Target, the calponin-homology domain of Caenorhabditis elegans nuclear anchorage protein 1: KAQKNTFTRWINFHLEEHSSSGRIEDLFEDIRDGVLLCHLIEVLTGEALAVHKGRVSKRVHHIANLTTALTVLRRRGLELINNNAADIADGNPRIVLGLIWQIILHFQ

Starting nanobody: EVQLVESGGGLVQPGRSLTLSCAASGFTVSGNPVGWYRQAPGKQRELVAAINDDLILYADSVKGRFTISRDNAKNSIYLQMNSLRPEDTALYYCAAWLGATLRRYWGQGTQVTVSS

The predicted pose of the binder on its target:
């Protein structure tokens, strides 16, 4: 819980620099569609990512966004052990927290 | 002011064990990510281990031999180093990530030398 709150604040701090991004309110739910993760990566890397922003939550769009995000991170040198788009789309807390921790360690 | 003070380094023979300690002040080790880095001569500083609540990460080169832990009551961070090898020789730094930006703070380092 303390870890969830710390990561949420860190993500939202960076998302403030994104001109069109929303914010994390509930990390394990709000990361699932991949939109905020892609926005975070755009801020951290300066790259533009192709993001699917449907108003209806569709798993195929979530997987596409998450795959885009993971691909960029791996290209930047993150190993992302045991991370895949499906588990993040499911909102698995351990997988999500592990992913965010690896991102923090890489970019801080 | 934030301070991290390492201790416990020294000269040890290969195969032996050593425990490093880091006394933290200006923040609490509970609720904040903390870790250990090391820097061998002529090499870049590298992450050895990090702990954030129940998430622990170790460098591949130390998995199974090193254990990171903390004592919240003493506001301290530890690195138990077992089965030490000459390639573990380095200056070891305690680190913490603090605030909304998770800015990384460093200690001064403690030298570990593994030599037969």
């Amino acid at each position: 819980k303390a870890q969830k709150n710390t990561f949420t604040r860190w993500i939202n701090f960076h998302l403030e620099e994104h001109s069109s991004s929303g914010r994390i309110e509930d990390l394990f739910e709000d990361i699932r569609d991949g939109v905020l993760l892609c926005h975070l990566i755009e801020v951290l890397t300066g790259e533009a990512l192709a993001v699917h922003k449907g108003r209806v939550s569709k798993r195929v769009h979530h997987i596409a966004n998450l795959t885009t995000a993971l691909t960029v991170l791996r290209r930047r040198g993150l190993e992302l052990i045991n991370n895949n788009a499906a588990d993040i789309a499911d909102g698995n807390p351990r997988i999500v927290l592990g992913l965010i921790w690896q991102i923090i360690l890489h970019f801080q | 002011e934030v301070q991290l003070v390492e201790s416990g380094g020294g000269l040890v023979q290969p195969g032996r064990s050593l425990t490093l300690s880091c006394a933290a002040s200006g923040f609490t080790v509970s609720g904040n990510p903390v870790g250990w880095y090391r820097q061998a001569p002529g090499k870049q500083r590298e992450l050895v281990a990090a702990i954030n609540d129940d998430l622990i990460l170790y460098a591949d080169s130390v998995k199974g031999r090193f254990t990171i832990s903390r004592d919240n009551a003493k506001n301290s961070i530890y690195l138990q180093m077992n089965s030490l090898r000459p390639e573990d020789t380095a200056l070891y730094y305690c680190a913490a990530w603090l605030g909304a930006t998770l800015r990384r703070y460093w200690g001064q380092g403690t030298q570990v030398t593994v030599s037969s």

The site is mostly helical. The target presents a hydrophobic surface of Phe7, Trp10, Phe13, Leu97, Trp101, Ile104 and Leu105, along with polar Gln3, Glu79, Arg94 and Gln108. The nanobody's CDR2 lies around target Trp101, while CDR3 covers Trp10, Phe13 and Gln108. Numbering is sequential along each chain, with no antibody scheme.

The structures and binding effects below may be plausible, but they are computed, not measured. Each mutant is compared with the template, meaning the best design so far.

## L102N

L102N, in CDR3, gives a far poorer predicted binder. Leu102 rests against target Trp10 and Ile104 and makes a backbone hydrogen bond to Gln108, whereas the mutant cannot be placed reliably on the target. A polar amide probably suits that greasy patch badly. Leucine stays.

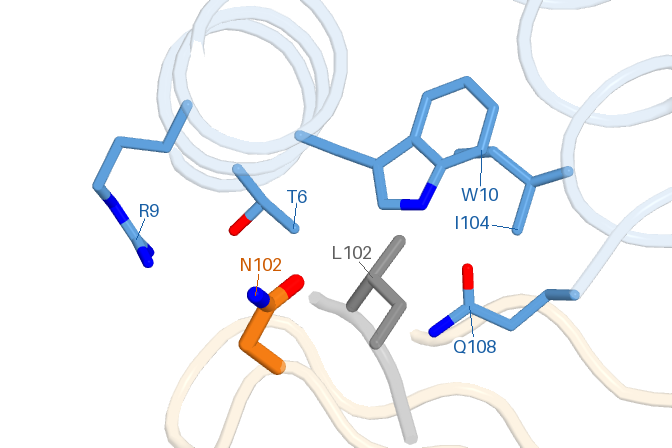
L102N near target Trp10, Ile104 and Gln108, with the old side chain gray, the new one orange and target residues blue. These views use one predicted model apiece and draw its polar contacts as dashes; only those that persist from model to model count as bonds in the text.

## P33A and N52D

With P33A in CDR1 and N52D in CDR2, the mutant is a far poorer predicted binder and is dropped. Both original residues touch target Trp101, and Asn52 also meets Gln3 and Phe7. No convincing complex emerges afterwards. Losing the proline ring or putting a charge beside aromatic rings could each be responsible.

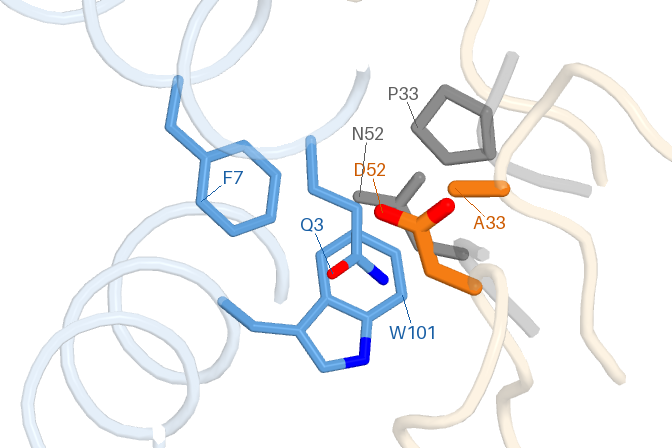
P33A and N52D beside target Gln3, Phe7 and Trp101.

## N52S

N52S makes a far better predicted binder and becomes the template. Ser52 gives up target Phe7, keeps the Trp101 contact and the backbone hydrogen bond to Gln3, and adds a side-chain hydrogen bond to Gln3. The small hydroxyl seems to fit here more comfortably than the amide.

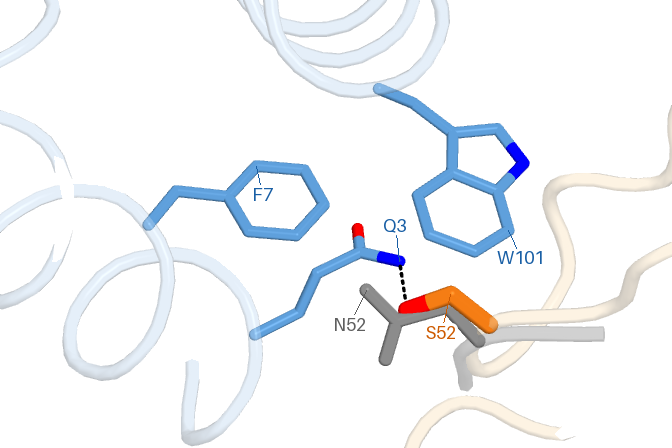
N52S with target Gln3, Phe7 and Trp101.

## L55W

The CDR2 replacement L55W yields a much poorer predicted binder, so the template stands. Leu55 nestles among target Gln3, Phe7, Leu97, Gly98 and Trp101. Tryptophan reaches only Arg94, Leu97 and Gly98, suggesting that it is too bulky for the same seat. Elsewhere, binder Trp97 picks up target Trp101, but binder Arg104 loses its hydrogen bond to Gln108.

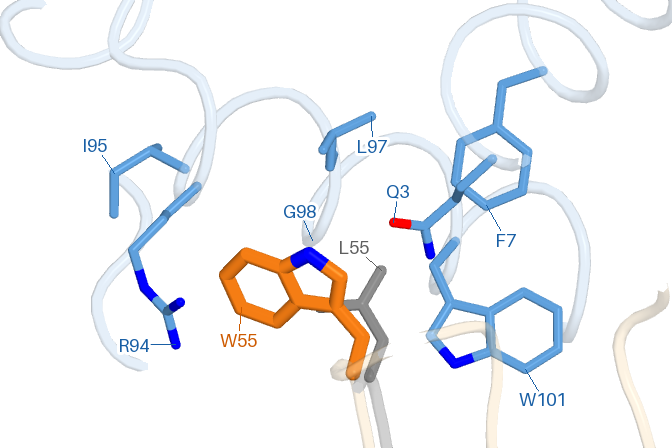
L55W among target Gln3, Phe7, Arg94, Leu97, Gly98 and Trp101.

## D53S and L55F

Together, D53S and L55F give a poorer predicted binder, and neither is kept. Ser53 touches target Gln3 as aspartate did. Phe55 trades Phe7 for Arg94 and adds a backbone hydrogen bond to Trp101. Binder Asp54 gains a salt bridge to Arg94, while framework Leu47 leaves target Leu105. The lost hydrophobic packing may outweigh the polar gains, though neither replacement can be singled out.

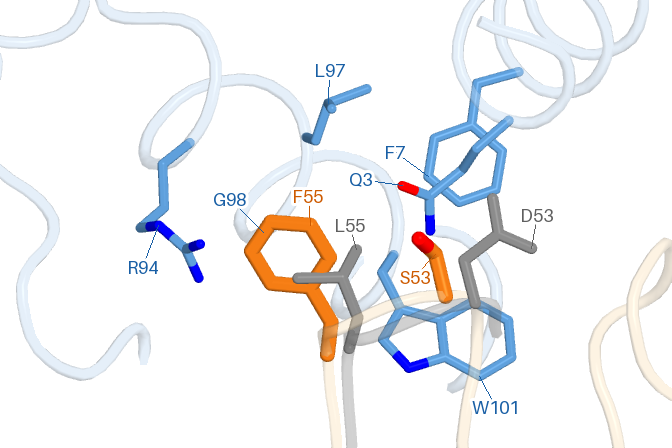
D53S and L55F near target Gln3, Phe7, Arg94 and Trp101.

## W97F and A100V

The CDR3 pair W97F and A100V produces a better predicted binder, and both are carried forward. Phe97 holds the contact with target Leu105 using a smaller ring. Ala100 only grazed Arg9, Trp10 and Phe13, whereas Val100 sits against Phe13. Binder Asp54 also gains a salt bridge and backbone hydrogen bond to target Arg94, and binder Thr101 a backbone hydrogen bond to Trp10. The loops may settle more snugly, but the credit belongs to the pair.

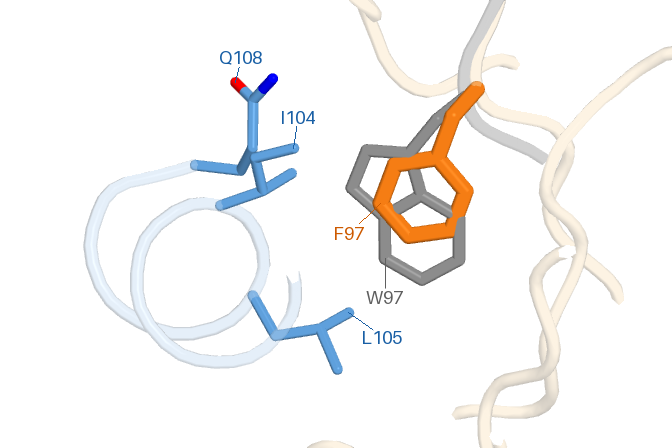
W97F beside target Ile104, Leu105 and Gln108.

## T101S

T101S leaves predicted binding about the same and is not adopted. Serine retains threonine's contact with target Phe13 and backbone hydrogen bond to Gln108, but lacks the one to Trp10. The threonine methyl appears to matter little.

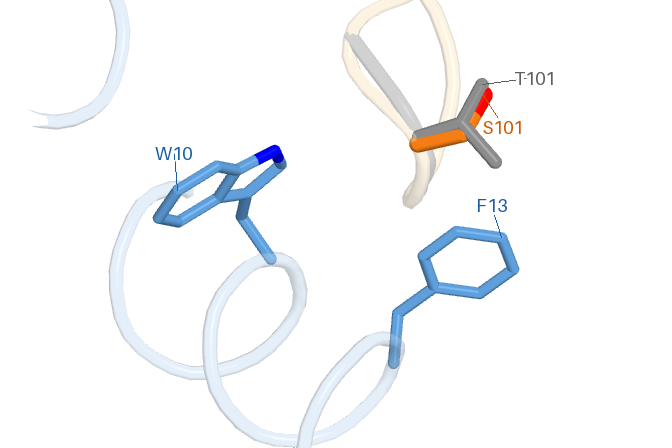
T101S next to target Trp10 and Phe13.

## I51F and L55K

Combining I51F with L55K gives a far poorer predicted binder, which is set aside. Position 51 hardly reaches target Trp101 with either side chain. Lys55 keeps Trp101 but abandons Gln3, Phe7, Leu97 and Gly98 for Arg94, which loses its bonds to binder Asp54. Lost packing and neighbouring positive charges make lysine the likelier cause, although it is not tested alone.

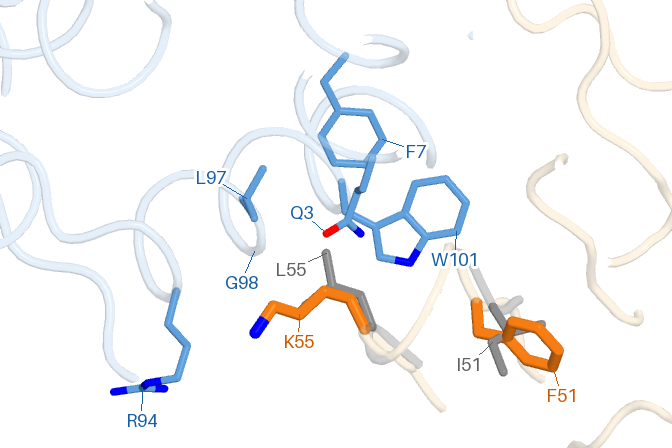
I51F and L55K with target Phe7, Arg94, Leu97 and Trp101.

## L57K and T101S

The mutant carrying L57K and T101S is a better predicted binder and takes over as the template. In CDR2, Lys57 still lies against target Leu105 and adds a salt bridge to Glu79, as its long, amine-tipped chain allows. Ser101 keeps threonine's contacts, while backbone hydrogen bonds from binder Asp54 to Arg94 and Leu102 to Gln108 disappear. Since T101S alone is neutral, lysine probably supplies the gain.

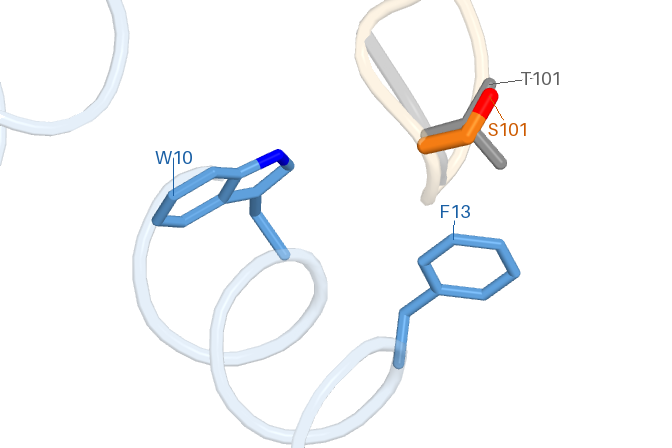
T101S against target Trp10 and Phe13.

## L102I

L102I results in a far poorer predicted binder, and leucine remains. In this template Leu102 touches target Thr6, Trp10 and Ile104, and isoleucine loses only Thr6. That hardly explains so large a drop. Branching next to the backbone may disturb the fit of the loop.

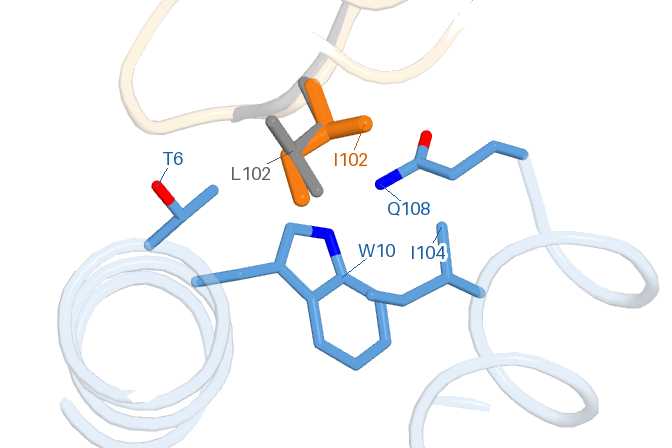
L102I among target Thr6, Trp10, Ile104 and Gln108.

## S52N and S101T

Restoring starting residues with S52N and S101T makes a poorer predicted binder, so both serines stay. Asn52 regains target Phe7 but loses the side-chain hydrogen bond to Gln3. Backbone hydrogen bonds from binder Thr101 to Trp10 and Leu55 to target Trp101 also go, although Phe97 gains Gln108. The earlier single replacements point to position 52 as the main cause.

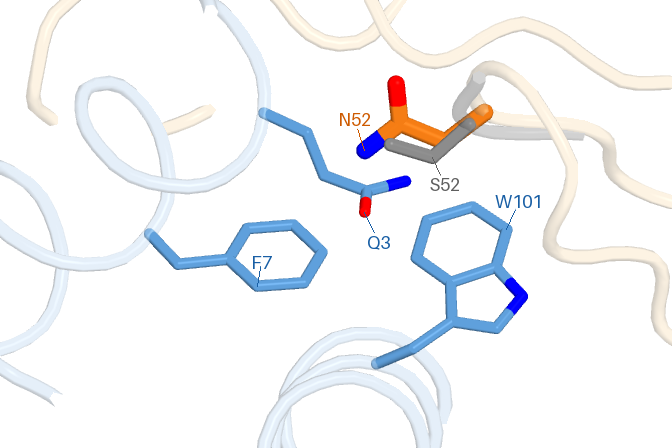
S52N near target Gln3, Phe7 and Trp101.

## L55I and L102G

L55I with L102G is a much poorer predicted binder and is discarded. The leucines cover separate hydrophobic patches, around target Phe7 and Trp101 and around Trp10 and Ile104. Without them, there is no dependable bound structure to inspect. Glycine alone might account for this, given the sensitivity of position 102, so the effect of Ile55 is unresolved.

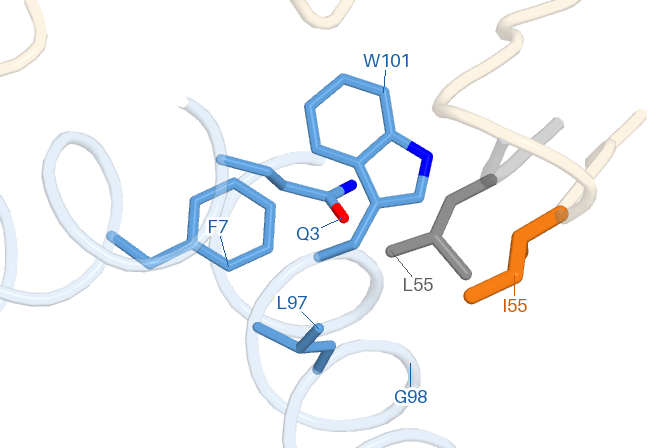
L55I beside target Gln3, Phe7, Leu97, Gly98 and Trp101.

## V100P

V100P is neither a better nor a poorer predicted binder, and valine is retained. Val100 leans on target Arg9 and Phe13, while proline only skims them and Trp10. Binder Leu102 recovers its backbone hydrogen bond to Gln108, perhaps offsetting the looser packing.

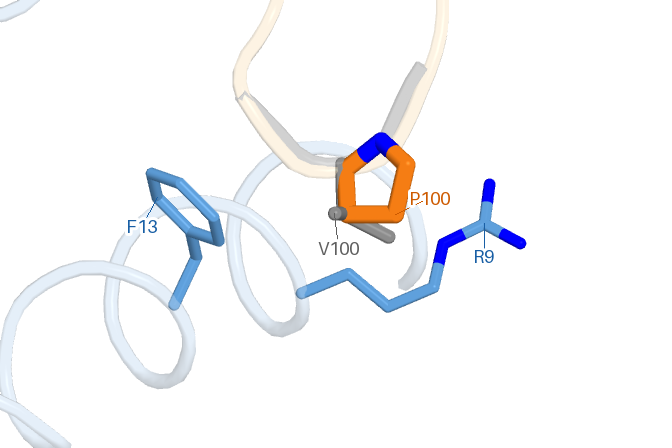
V100P with target Arg9 and Phe13.

## F97M

With F97M, predicted binding is essentially unchanged, and the template keeps phenylalanine. Methionine moves from target Leu105 to Ile104 and Gln108. Binder Leu102 and Arg104 gain contacts with Gln108, but Leu102 leaves Thr6, and Leu55 and Ser101 lose backbone hydrogen bonds to target Trp101 and Trp10 respectively. The gains and losses apparently cancel.

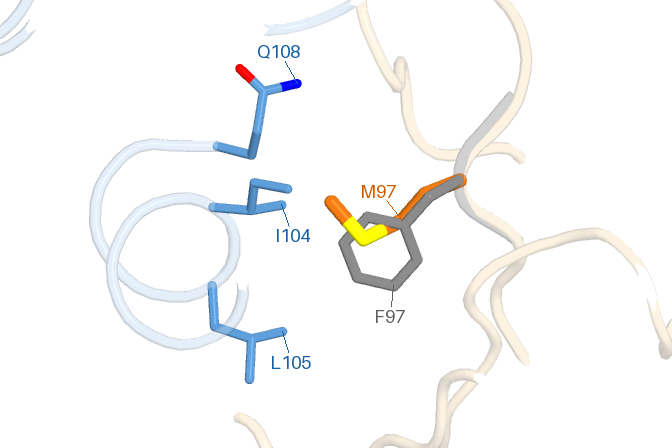
F97M near target Ile104, Leu105 and Gln108.

## G31N and S101N

G31N and S101N give a comparable predicted binder and are not carried forward. In CDR1, Gly31 only brushes target Thr6, and Asn31 finds no lasting partner. Asn101 keeps Phe13 and the backbone hydrogen bond to Trp10 but loses that to Gln108, against which binder Arg104 now packs. Both positions seem tolerant of asparagine.

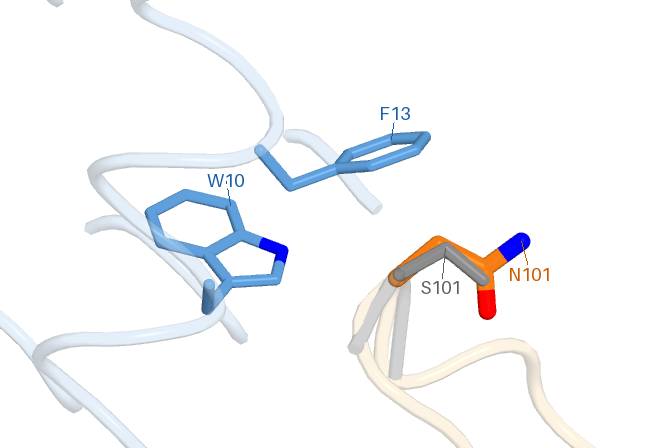
S101N beside target Trp10 and Phe13.

## R104G

R104G, in CDR3, leaves a far poorer predicted binder and is rejected. Arg104 hydrogen-bonds to the backbone of target Gln108, whereas glycine makes no stable contact. Binder Phe97 also slips from Leu105 to Gln108, Leu102 leaves Thr6, and Leu55 loses its backbone hydrogen bond to Trp101. Such widespread changes suggest that arginine helps hold the loop in place, or that glycine makes it too flexible.

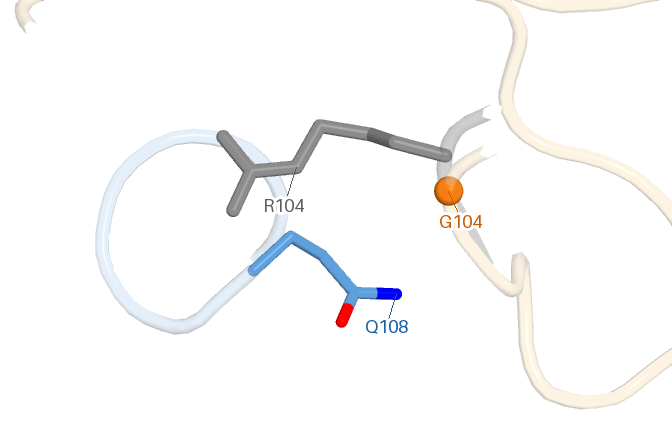
R104G next to target Gln108.

## What this target wants

The best design comes from the L57K and T101S mutant. It carries N52S, L57K, W97F, A100V and T101S, and is a far better predicted binder than the start, with a confidently modelled interface.

Its sequence: EVQLVESGGGLVQPGRSLTLSCAASGFTVSGNPVGWYRQAPGKQRELVAAISDDLIKYADSVKGRFTISRDNAKNSIYLQMNSLRPEDTALYYCAAFLGVSLRRYWGQGTQVTVSS

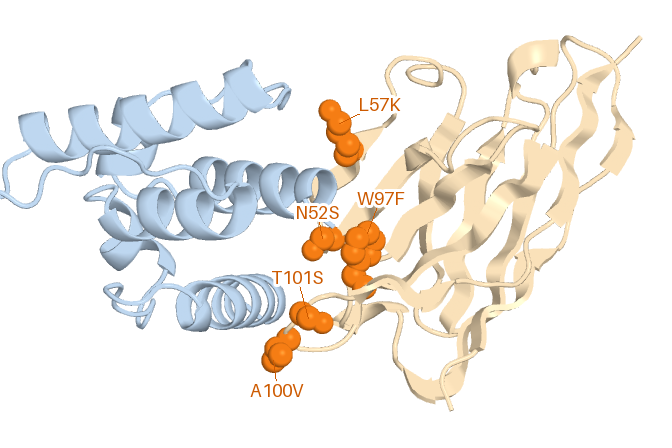
The final complex, with the target pale blue, the binder pale orange and side chains that differ from the start as orange spheres.

The predictions favor leucine at binder positions 55 and 102, the first against target Phe7, Leu97 and Trp101, the second against Thr6, Trp10 and Ile104. Around these, they favor well-placed polar groups: a small hydroxyl at 52 for target Gln3, arginine at 104 for the Gln108 backbone, and probably lysine at 57 to lie along Leu105 and reach Glu79.

There is more freedom elsewhere in CDR3. Phenylalanine or methionine serves at 97, valine or proline at 100, and serine, threonine or asparagine at 101.

The predictions argue against polar, side-chain-free or beta-branched residues at 102, against glycine at 104, and against tryptophan at 55. Phenylalanine and lysine at 55 also look unfavorable, as do Ala33 and Asp52, though each is seen only in a double mutant. At the two leucine positions, shape appears to matter as well as hydrophobicity.